The target is a DUF6916 domain-containing protein from Rhodothermales, and the binder is a helical minibinder of 70 residues.

Target sequence: MSTLSKREHFEGKEGMTLKVHLDEQTTAELTQIDYNDKSNEQVDGFSAVFEGPVDQAFDQDLHRVEHPDAGPGELFLVPVVGGDPQKRHYELTVANLKDKPPGGDTKGE

Starting binder: DDWDKYVEVFLDIGQDQFEKNGGEFDEETEDEFREVIEEAIEDGANDFMFIAEYIAIFVRELLEERREEQ

Structure prediction before any mutation:
């Protein structure tokens, strides 16, 4: 049960190719085209945008994927409107509650 | 202990996804999202599912519900 929703797998990785399993015999290749930091002191978050082929479109779901550095895992991919009508666009948004703030377990650091 | 910033980040995510898929994000819709987000945070839903994934599922379900009411 490896989680691929870690910042290090997507930050600075524009151009990376992600394989998405559409079914047991079919995969689509997505290319990461954008990355945005969405963190604050309580949330460790980011988003990444991917483009893929129009003839292998898929709906919003938790998809089994193969990340070139992290290996197999699952990512929740959401179709979004992009600027290029010749491509499908998908967004991964990750937002996790931080276990504790930097510098320990007290407020007022 | 500033949960408001958690809720606002997740609410912004939900609004963006809802509107990108043709939804109208009115005040009642915002209240529904806020309630769902607060419940997910309190229940520790991030152990099963990232809260962002929970919101995306709610977005899809709400859009489908509105289409079925036509």
């Amino acid at each position: 049960m490896s989680t691929l929703s870690k910042r290090e797998h997507f930050e600075g990785k524009e151009g990376m190719t992600l394989k998405v399993h559409l079914d047991e015999q079919t995969t689509a290749e997505l290319t990461q085209i954008d990355y945005n930091d969405k963190s604050n002191e309580q949330v460790d978050g980011f988003s990444a945008v991917f483009e893929g082929p129009v003839d292998q479109a898929f709906d919003q779901d938790l998809h089994r994927v193969e990340h070139p550095d992290a290996g197999p895992g699952e990512l929740f991919l959401v179709p979004v409107v992009g600027g290029d009508p010749q491509k499908r666009h998908y967004e991964l948004t990750v937002a996790n509650l931080k276990d504790k703030p930097p510098g320990g377990d007290t407020k007022g650091e | 202990d500033d949960w408001d910033k958690y809720v606002e980040v997740f609410l912004d995510i939900g609004q963006d996804q809802f509107e990108k898929n043709g939804g109208e994000f009115d005040e009642e819709t915002e209240d529904e999202f806020r309630e769902v987000i607060e419940e997910a945070i309190e229940d520790g839903a991030n152990d099963f599912m990232f809260i962002a994934e929970y919101i995306a599922i709610f977005v899809r379900e709400l859009l489908e519900e509105r289409r079925e009411e036509q």

The site covers target strands bearing Asp34, Val43, Phe76, Val78, Glu91, Thr93, Ala95 and Leu97, with loops that include Lys38, Asn40 to Gln42, Gln60 and Val80 to Gly83. All structures and binding effects here are computed, not measured, and may be mistaken.

Substitutions are always in the binder, and each mutant is compared with the current lead, initially the starting design, which has no reliable placement on the target.

What does Y6L/R60T/L63I do, changing helices 1 and 3 before any contacts can be assigned?

Result: It ranks lower. The mutant also lacks a reliable placement, so no contacts explain the drop.

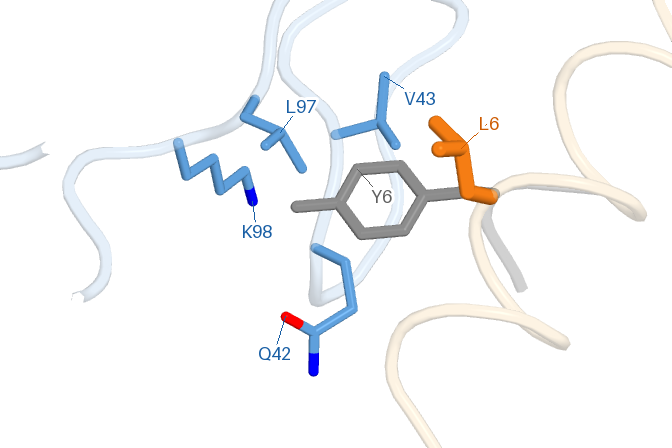
Y6L near target Gln42, Val43 and Leu97, with the old side chain gray, the new one orange and target residues blue. Dashes in these pictures mark polar contacts in a single prediction; some don't hold up in repeat predictions, and the text doesn't count them.

How does D1Y/I41V/I57M fare, altering the N-terminus and helices 2 and 3 of the same unplaced binder?

Result: It ranks higher and becomes the current lead. Binder Tyr1 lies against target Leu97 and Lys100 and hydrogen-bonds to the backbone of Lys98 and Lys100. Binder Met57 grazes target Gln60, while Val41 has no lasting partner. No single substitution can be credited.

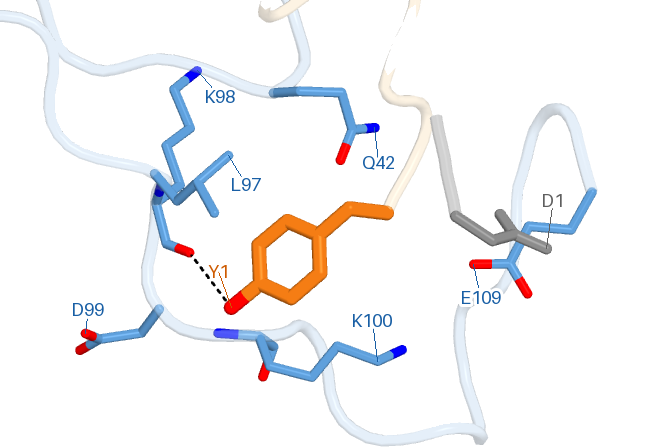
D1Y near target Leu97, Lys98 and Lys100, with the old binder overlaid on the new pose.

Helix 1 residues Asp12 and Lys20 form salt bridges with target Lys38 and Glu91, respectively. What follows from D12S/K20R?

Result: The pair is predicted to be beneficial and is kept. Ser12 hydrogen-bonds to target Lys38, while Arg20 makes only glancing contacts. Binder Asp16 now pairs with Lys38 and no longer sits near the like-charged target Glu91, which gains a hydrogen bond from binder Gln17. This better arrangement of charges may explain the gain.

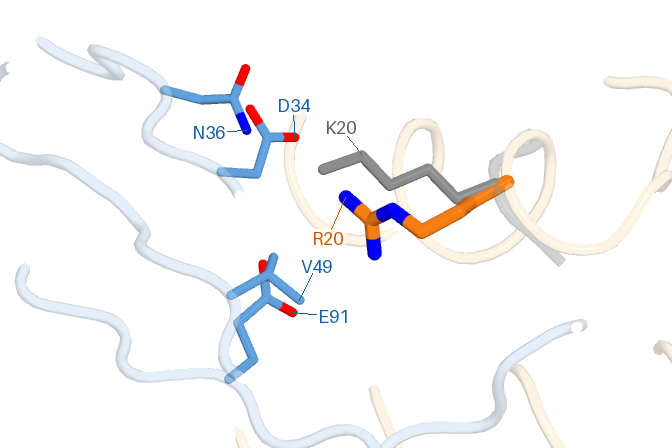
K20R near target Asp34, Asn36, Val49 and Glu91.

In helix 1, Phe10 rests on target Ala95, Asp16 pairs with Lys38 and Gln17 bonds to Glu91. What about F10Y/D16E/Q17M?

Result: It ranks far lower, with no dependable pose. Methionine cannot replace glutamine's hydrogen bond, a plausible cause, though the added hydroxyl or longer acid could contribute.

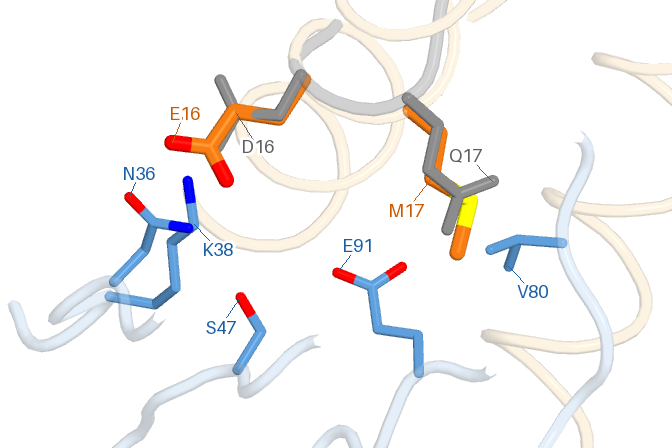
Q17M and D16E overlaid on the earlier pose, near target Lys38, Val80 and Glu91.

Binder Ala45 sits in a loop without a regular target partner. What does A45K do?

Result: It is predicted to be neutral and is not kept. Lysine finds no partner either, which probably explains the indifference.

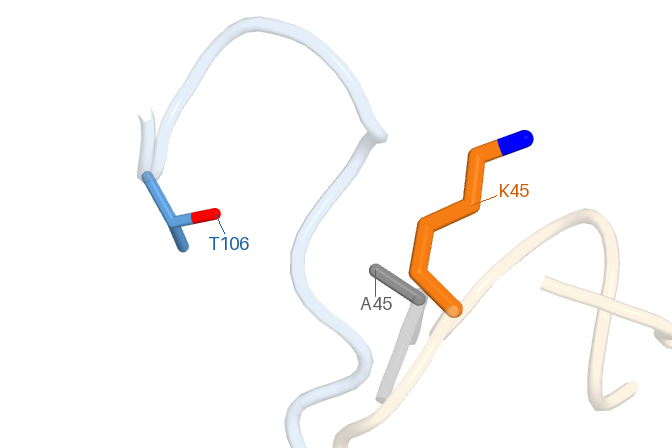
A45K with target Thr106.

Binder Gln17 touches target Val80 and hydrogen-bonds to Glu91. How does Q17K compare?

Result: This substitution is predicted to be strongly deleterious. Lys17 forms a salt bridge with Glu91 but leaves Val80, and binder Asn21 loses its packing against target Gly82. The neutral amide's fit seems to matter more than charge pairing.

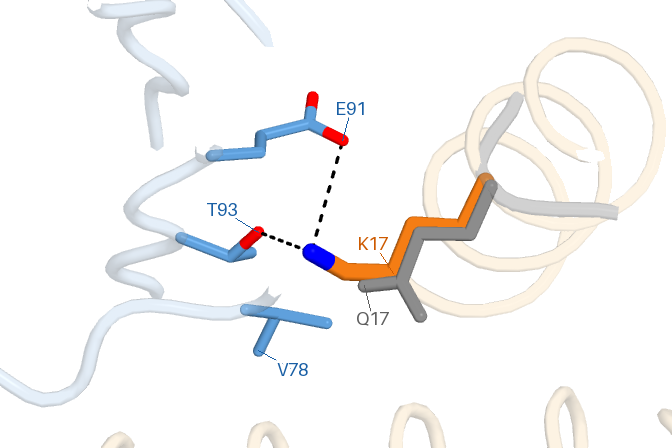
Q17K near target Val78, Glu91 and Thr93.

On helix 3, Phe48 covers target Thr93, Val94 and Ala95, and Glu53 hydrogen-bonds to target Gln60. What happens with F48A/E53I?

Result: The mutant ranks far lower. Ala48 retains only target Ala95, Ile53 meets target Phe76, and the binder shifts, taking its Trp3 off target Leu97. The rearrangement may be the cost, rather than either side chain itself.

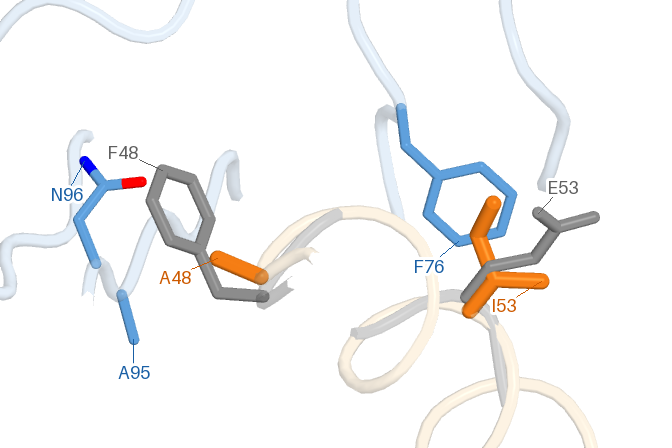
F48A and E53I near target Phe76, Ala95 and Asn96.

Binder Tyr1 and Trp3 both touch target Leu97, while Glu64 in helix 3 has no consistent contact. What is the effect of Y1S/W3R/E64A?

Result: It is predicted to be deleterious. None of the new residues engages the target, and helix 1 loses backbone hydrogen bonds to target Asn40 and Gln42. Replacing tryptophan with a charged residue beside hydrophobic Leu97 may unsettle this end, though that substitution is not isolated.

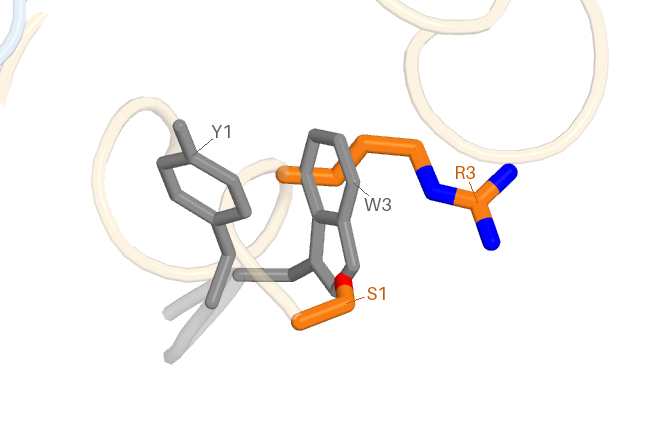
Y1S and W3R, with no target residue close enough to draw.

Binder Asn21 hydrogen-bonds to the backbone of target Val81 to Gly83, Glu8 grazes target Asn40, and Arg60 leans on Val81. Where does E8D/N21V/R60K rank?

Result: About level, so the current lead stays. Val21 still lies against the loop without those hydrogen bonds, suggesting that packing can suffice there. The other substitutions preserve charge and make only light contact.

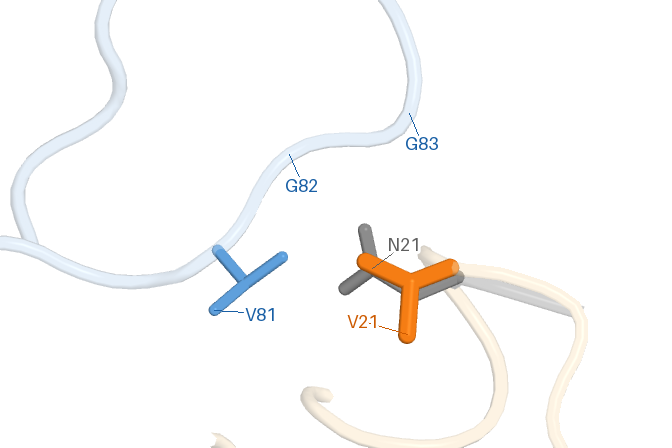
N21V beside target Val81, Gly82 and Gly83.

What does D2N/R20Y/E42P do, given that binder Asp2 contacts target Gln42, Arg20 skims target Asp34 and its neighbors, and Glu42 has no stable contact?

Result: It ranks lower. Asn2 keeps the backbone hydrogen bond to target Gln42, and Tyr20 reaches target Val80. Binder Pro42 makes no lasting contact but may disrupt helix 2, since proline lacks a backbone NH.

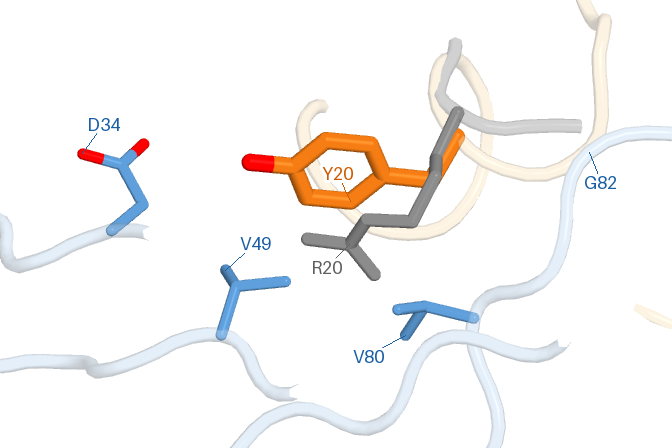
R20Y near target Asp34, Val49, Val80 and Gly82.

Binder Ile13 sits against target Lys38 and Thr93, while Asp31 in helix 2 is unengaged. How does I13F/D31A fare?

Result: The pair is predicted to be deleterious. Phe13 additionally reaches target Phe46, Ser47 and Val94, but binder Asn21, Ala52 and Glu53 lose packing. The larger ring may prop its neighbors away from the target.

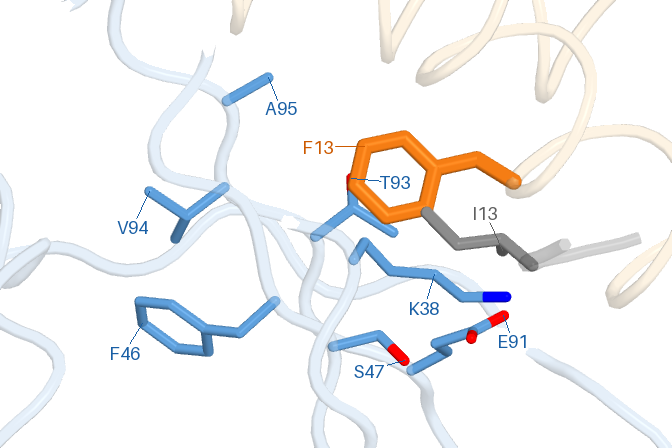
I13F among target Lys38, Phe46, Ser47, Thr93 and Val94.

Binder Asn21 holds the target's Val81 loop, while Ala56 and Val59 in helix 3 brush the stretch from Val78 to Val81. What comes of N21R/A56R/V59A?

Result: It ranks far lower and can no longer be placed reliably. Long arginines may not fit where the binder approaches so closely, though no contacts are available to confirm this.

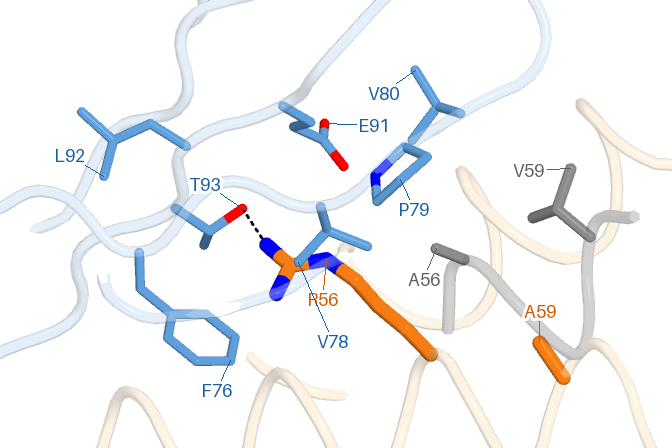
A56R and V59A near target Val78, Pro79 and Val80.

Binder Tyr1 touches target Leu97 and Pro101 and bonds to the Lys98 backbone. What does Y1S do alone?

Result: It is predicted to be beneficial and is carried forward. Ser1 has no persistent contact, so the contacts do not explain the gain. The earlier Y1S/W3R/E64A loss now points toward its other substitutions, more plausibly W3R.

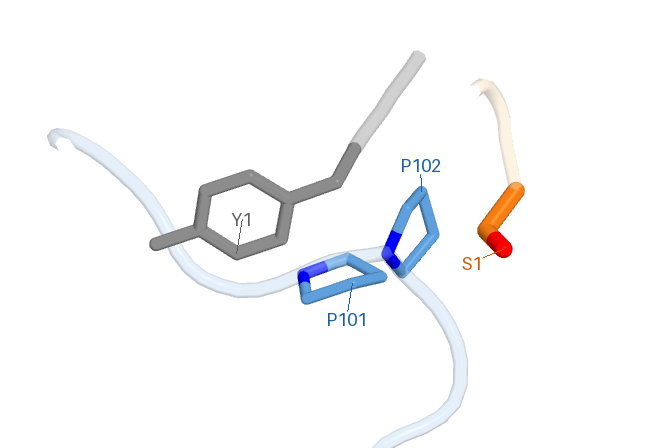
Y1S near target Pro101 and Pro102.

Binder Glu8 and Arg20 touch the target only lightly, and Glu53 hydrogen-bonds to target Gln60. What about E8L/R20M/E53N?

Result: The combination is predicted to be strongly deleterious, leaving no trustworthy pose. Each substitution removes a charge, which might upset the binder's electrostatics, but the cause is unresolved.

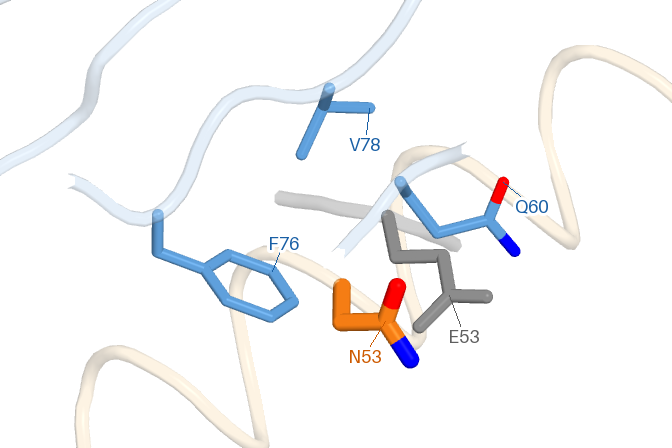
E53N near target Gln60, Phe76 and Val78.

Binder Gln17 meets target Val80 and Glu91, and Arg60 meets target Val81. How does Q17R/R60T compare?

Result: It ranks far lower. Arg17 keeps Val80 and forms a salt bridge with Glu91, and Thr60 keeps Val81, yet the pose moves, shedding contacts with target Asn40, Thr93 and Ala95. As with Q17K, a long cation at position 17 seems a poor fit.

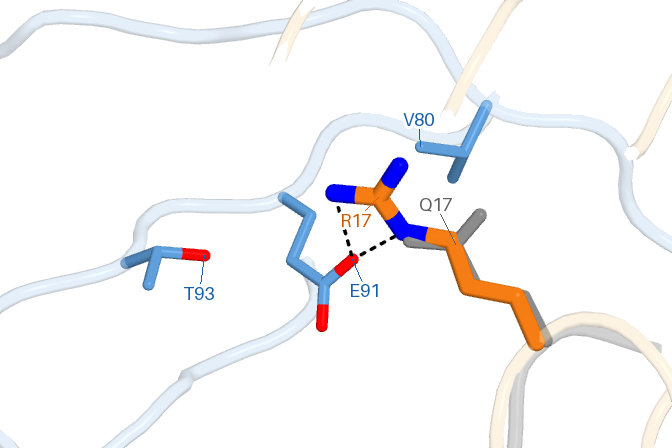
Q17R near target Val80, Glu91 and Thr93.

Binder Asp2 now grazes target Gln42, Met49 lies on target Phe76, and Glu53 bonds to target Gln60. What follows from D2I/M49Q/E53I?

Result: The mutant ranks higher and becomes the current lead. Ile2 meets target Pro101, Gln49 keeps Phe76, and Ile53 spans target Gln60, Phe76 and Val78. Isoleucine plausibly suits this largely nonpolar patch, although the F48A/E53I loss suggests that any benefit depends on context.

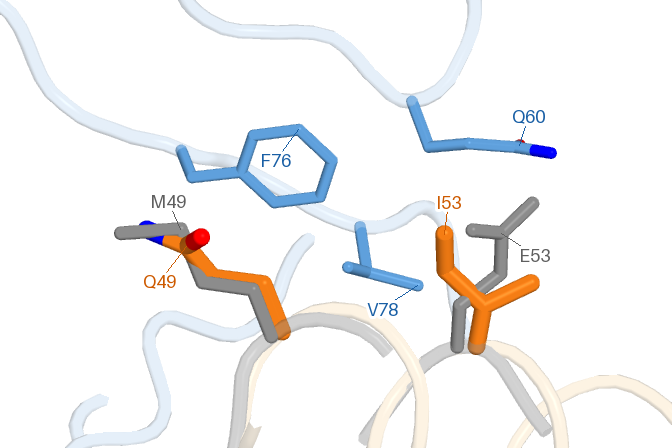
E53I and M49Q near target Gln60, Phe76 and Val78.

Binder Phe48 still covers target Thr93 to Ala95, while Asp31 and Met57 have no lasting partners. What happens with D31A/F48A/M57K?

Result: The set is predicted to be beneficial and is kept. Ala48 only brushes target Ala95, Ala31 and Lys57 stay unengaged, and binder Tyr6 gains packing against target Val43. In this background, unlike the earlier one, removing the ring may let helix 1 settle, but the credit cannot be divided.

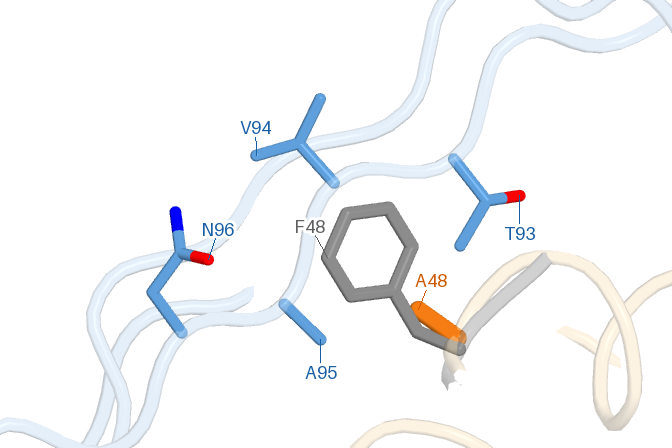
F48A near target Thr93, Val94 and Ala95.

Binder Lys5 lies along target Asn40 and Gln42 and forms a salt bridge with Glu41; binder Glu19 is unengaged, and Arg60 touches target Val81. Where does K5A/E19K/R60T rank?

Result: Lower. Ala5 keeps the backbone hydrogen bond to Asn40 but loses the salt bridge, and binder Arg20 loses its own with target Asp34. Contacts at positions 19 and 60 are unchanged, so the missing charge pairs are a likely cause.

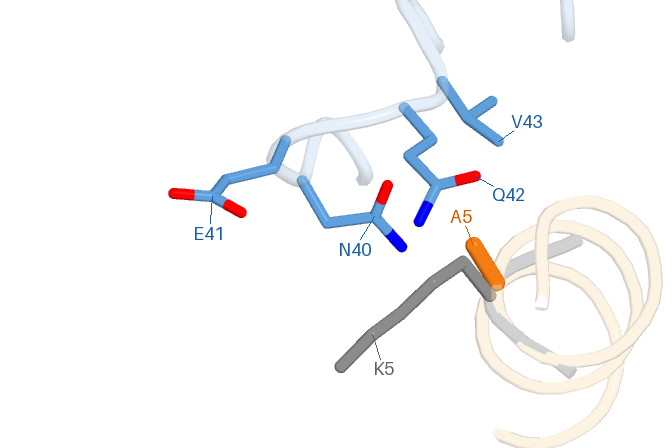
K5A beside target Asn40, Glu41, Gln42 and Val43.

Along helix 1, Tyr6 touches target Val43, Ala95 and Leu97, Ile13 touches target Lys38 and Thr93, and Gln17 bonds to target Glu91. What does Y6L/I13F/Q17R do?

Result: It is predicted to be strongly deleterious. Leu6 loses Ala95, Phe13 reaches target Phe46 and Ser47, and Arg17 pairs with Glu91, while binder Asn21 loosens from the target's Val81 loop. Extra bulk at positions 13 and 17 probably disturbs the fit again.

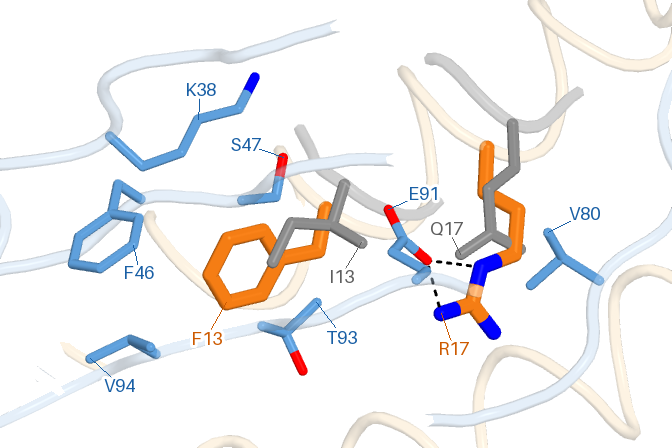
I13F and Q17R near target Lys38, Phe46, Val80 and Glu91.

The best design overall carries D1S/D2I/D12S/K20R/D31A/I41V/F48A/M49Q/E53I/I57K relative to the start. It ranks far higher than the starting design and has a confidently predicted interface.

Final binder: SIWDKYVEVFLSIGQDQFERNGGEFDEETEAEFREVIEEAVEDGANDAQFIAIYIAKFVRELLEERREEQ

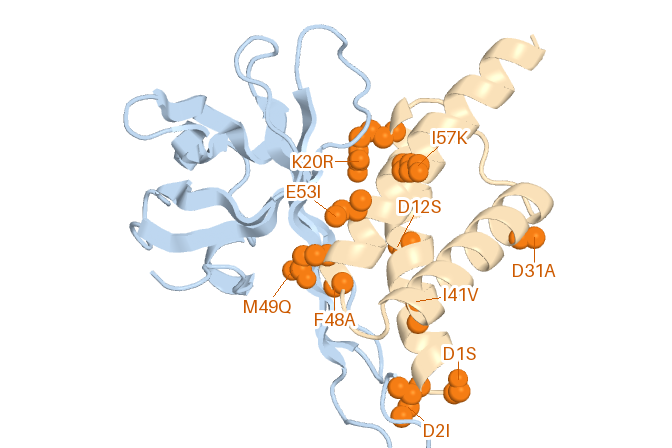
The final complex, with the target pale blue, the binder pale orange and side chains that differ from the start as orange spheres.

The predictions favor a binder that lays helix 1 across the target's strands. Its nonpolar face, Ile2, Tyr6, Val9, Phe10 and Ile13, covers target Leu97, Val43, Ala95 and Thr93. Polar partners line the edges: binder Lys5 for target Glu41, Ser12 and Asp16 for target Lys38, Arg20 for target Asp34, and a neutral Gln17 for target Glu91. Binder position 21 meets the target's Val81 loop with a compact side chain, asparagine or apparently valine.

Helix 3 adds packing, with Gln49 and Ile53 around target Phe76, a small Ala52 on target Thr93, and Arg60 against target Val81. Aromatic rings at binder positions 1 and 48 appear dispensable in this setting.

The predictions most clearly disfavor a positive charge at binder position 17. On weaker evidence, from combined substitutions, they also disfavor bulk at 13 or 56, proline within helix 2, and removing Lys5. An added contact or salt bridge is not expected to help if it displaces the rest of the interface.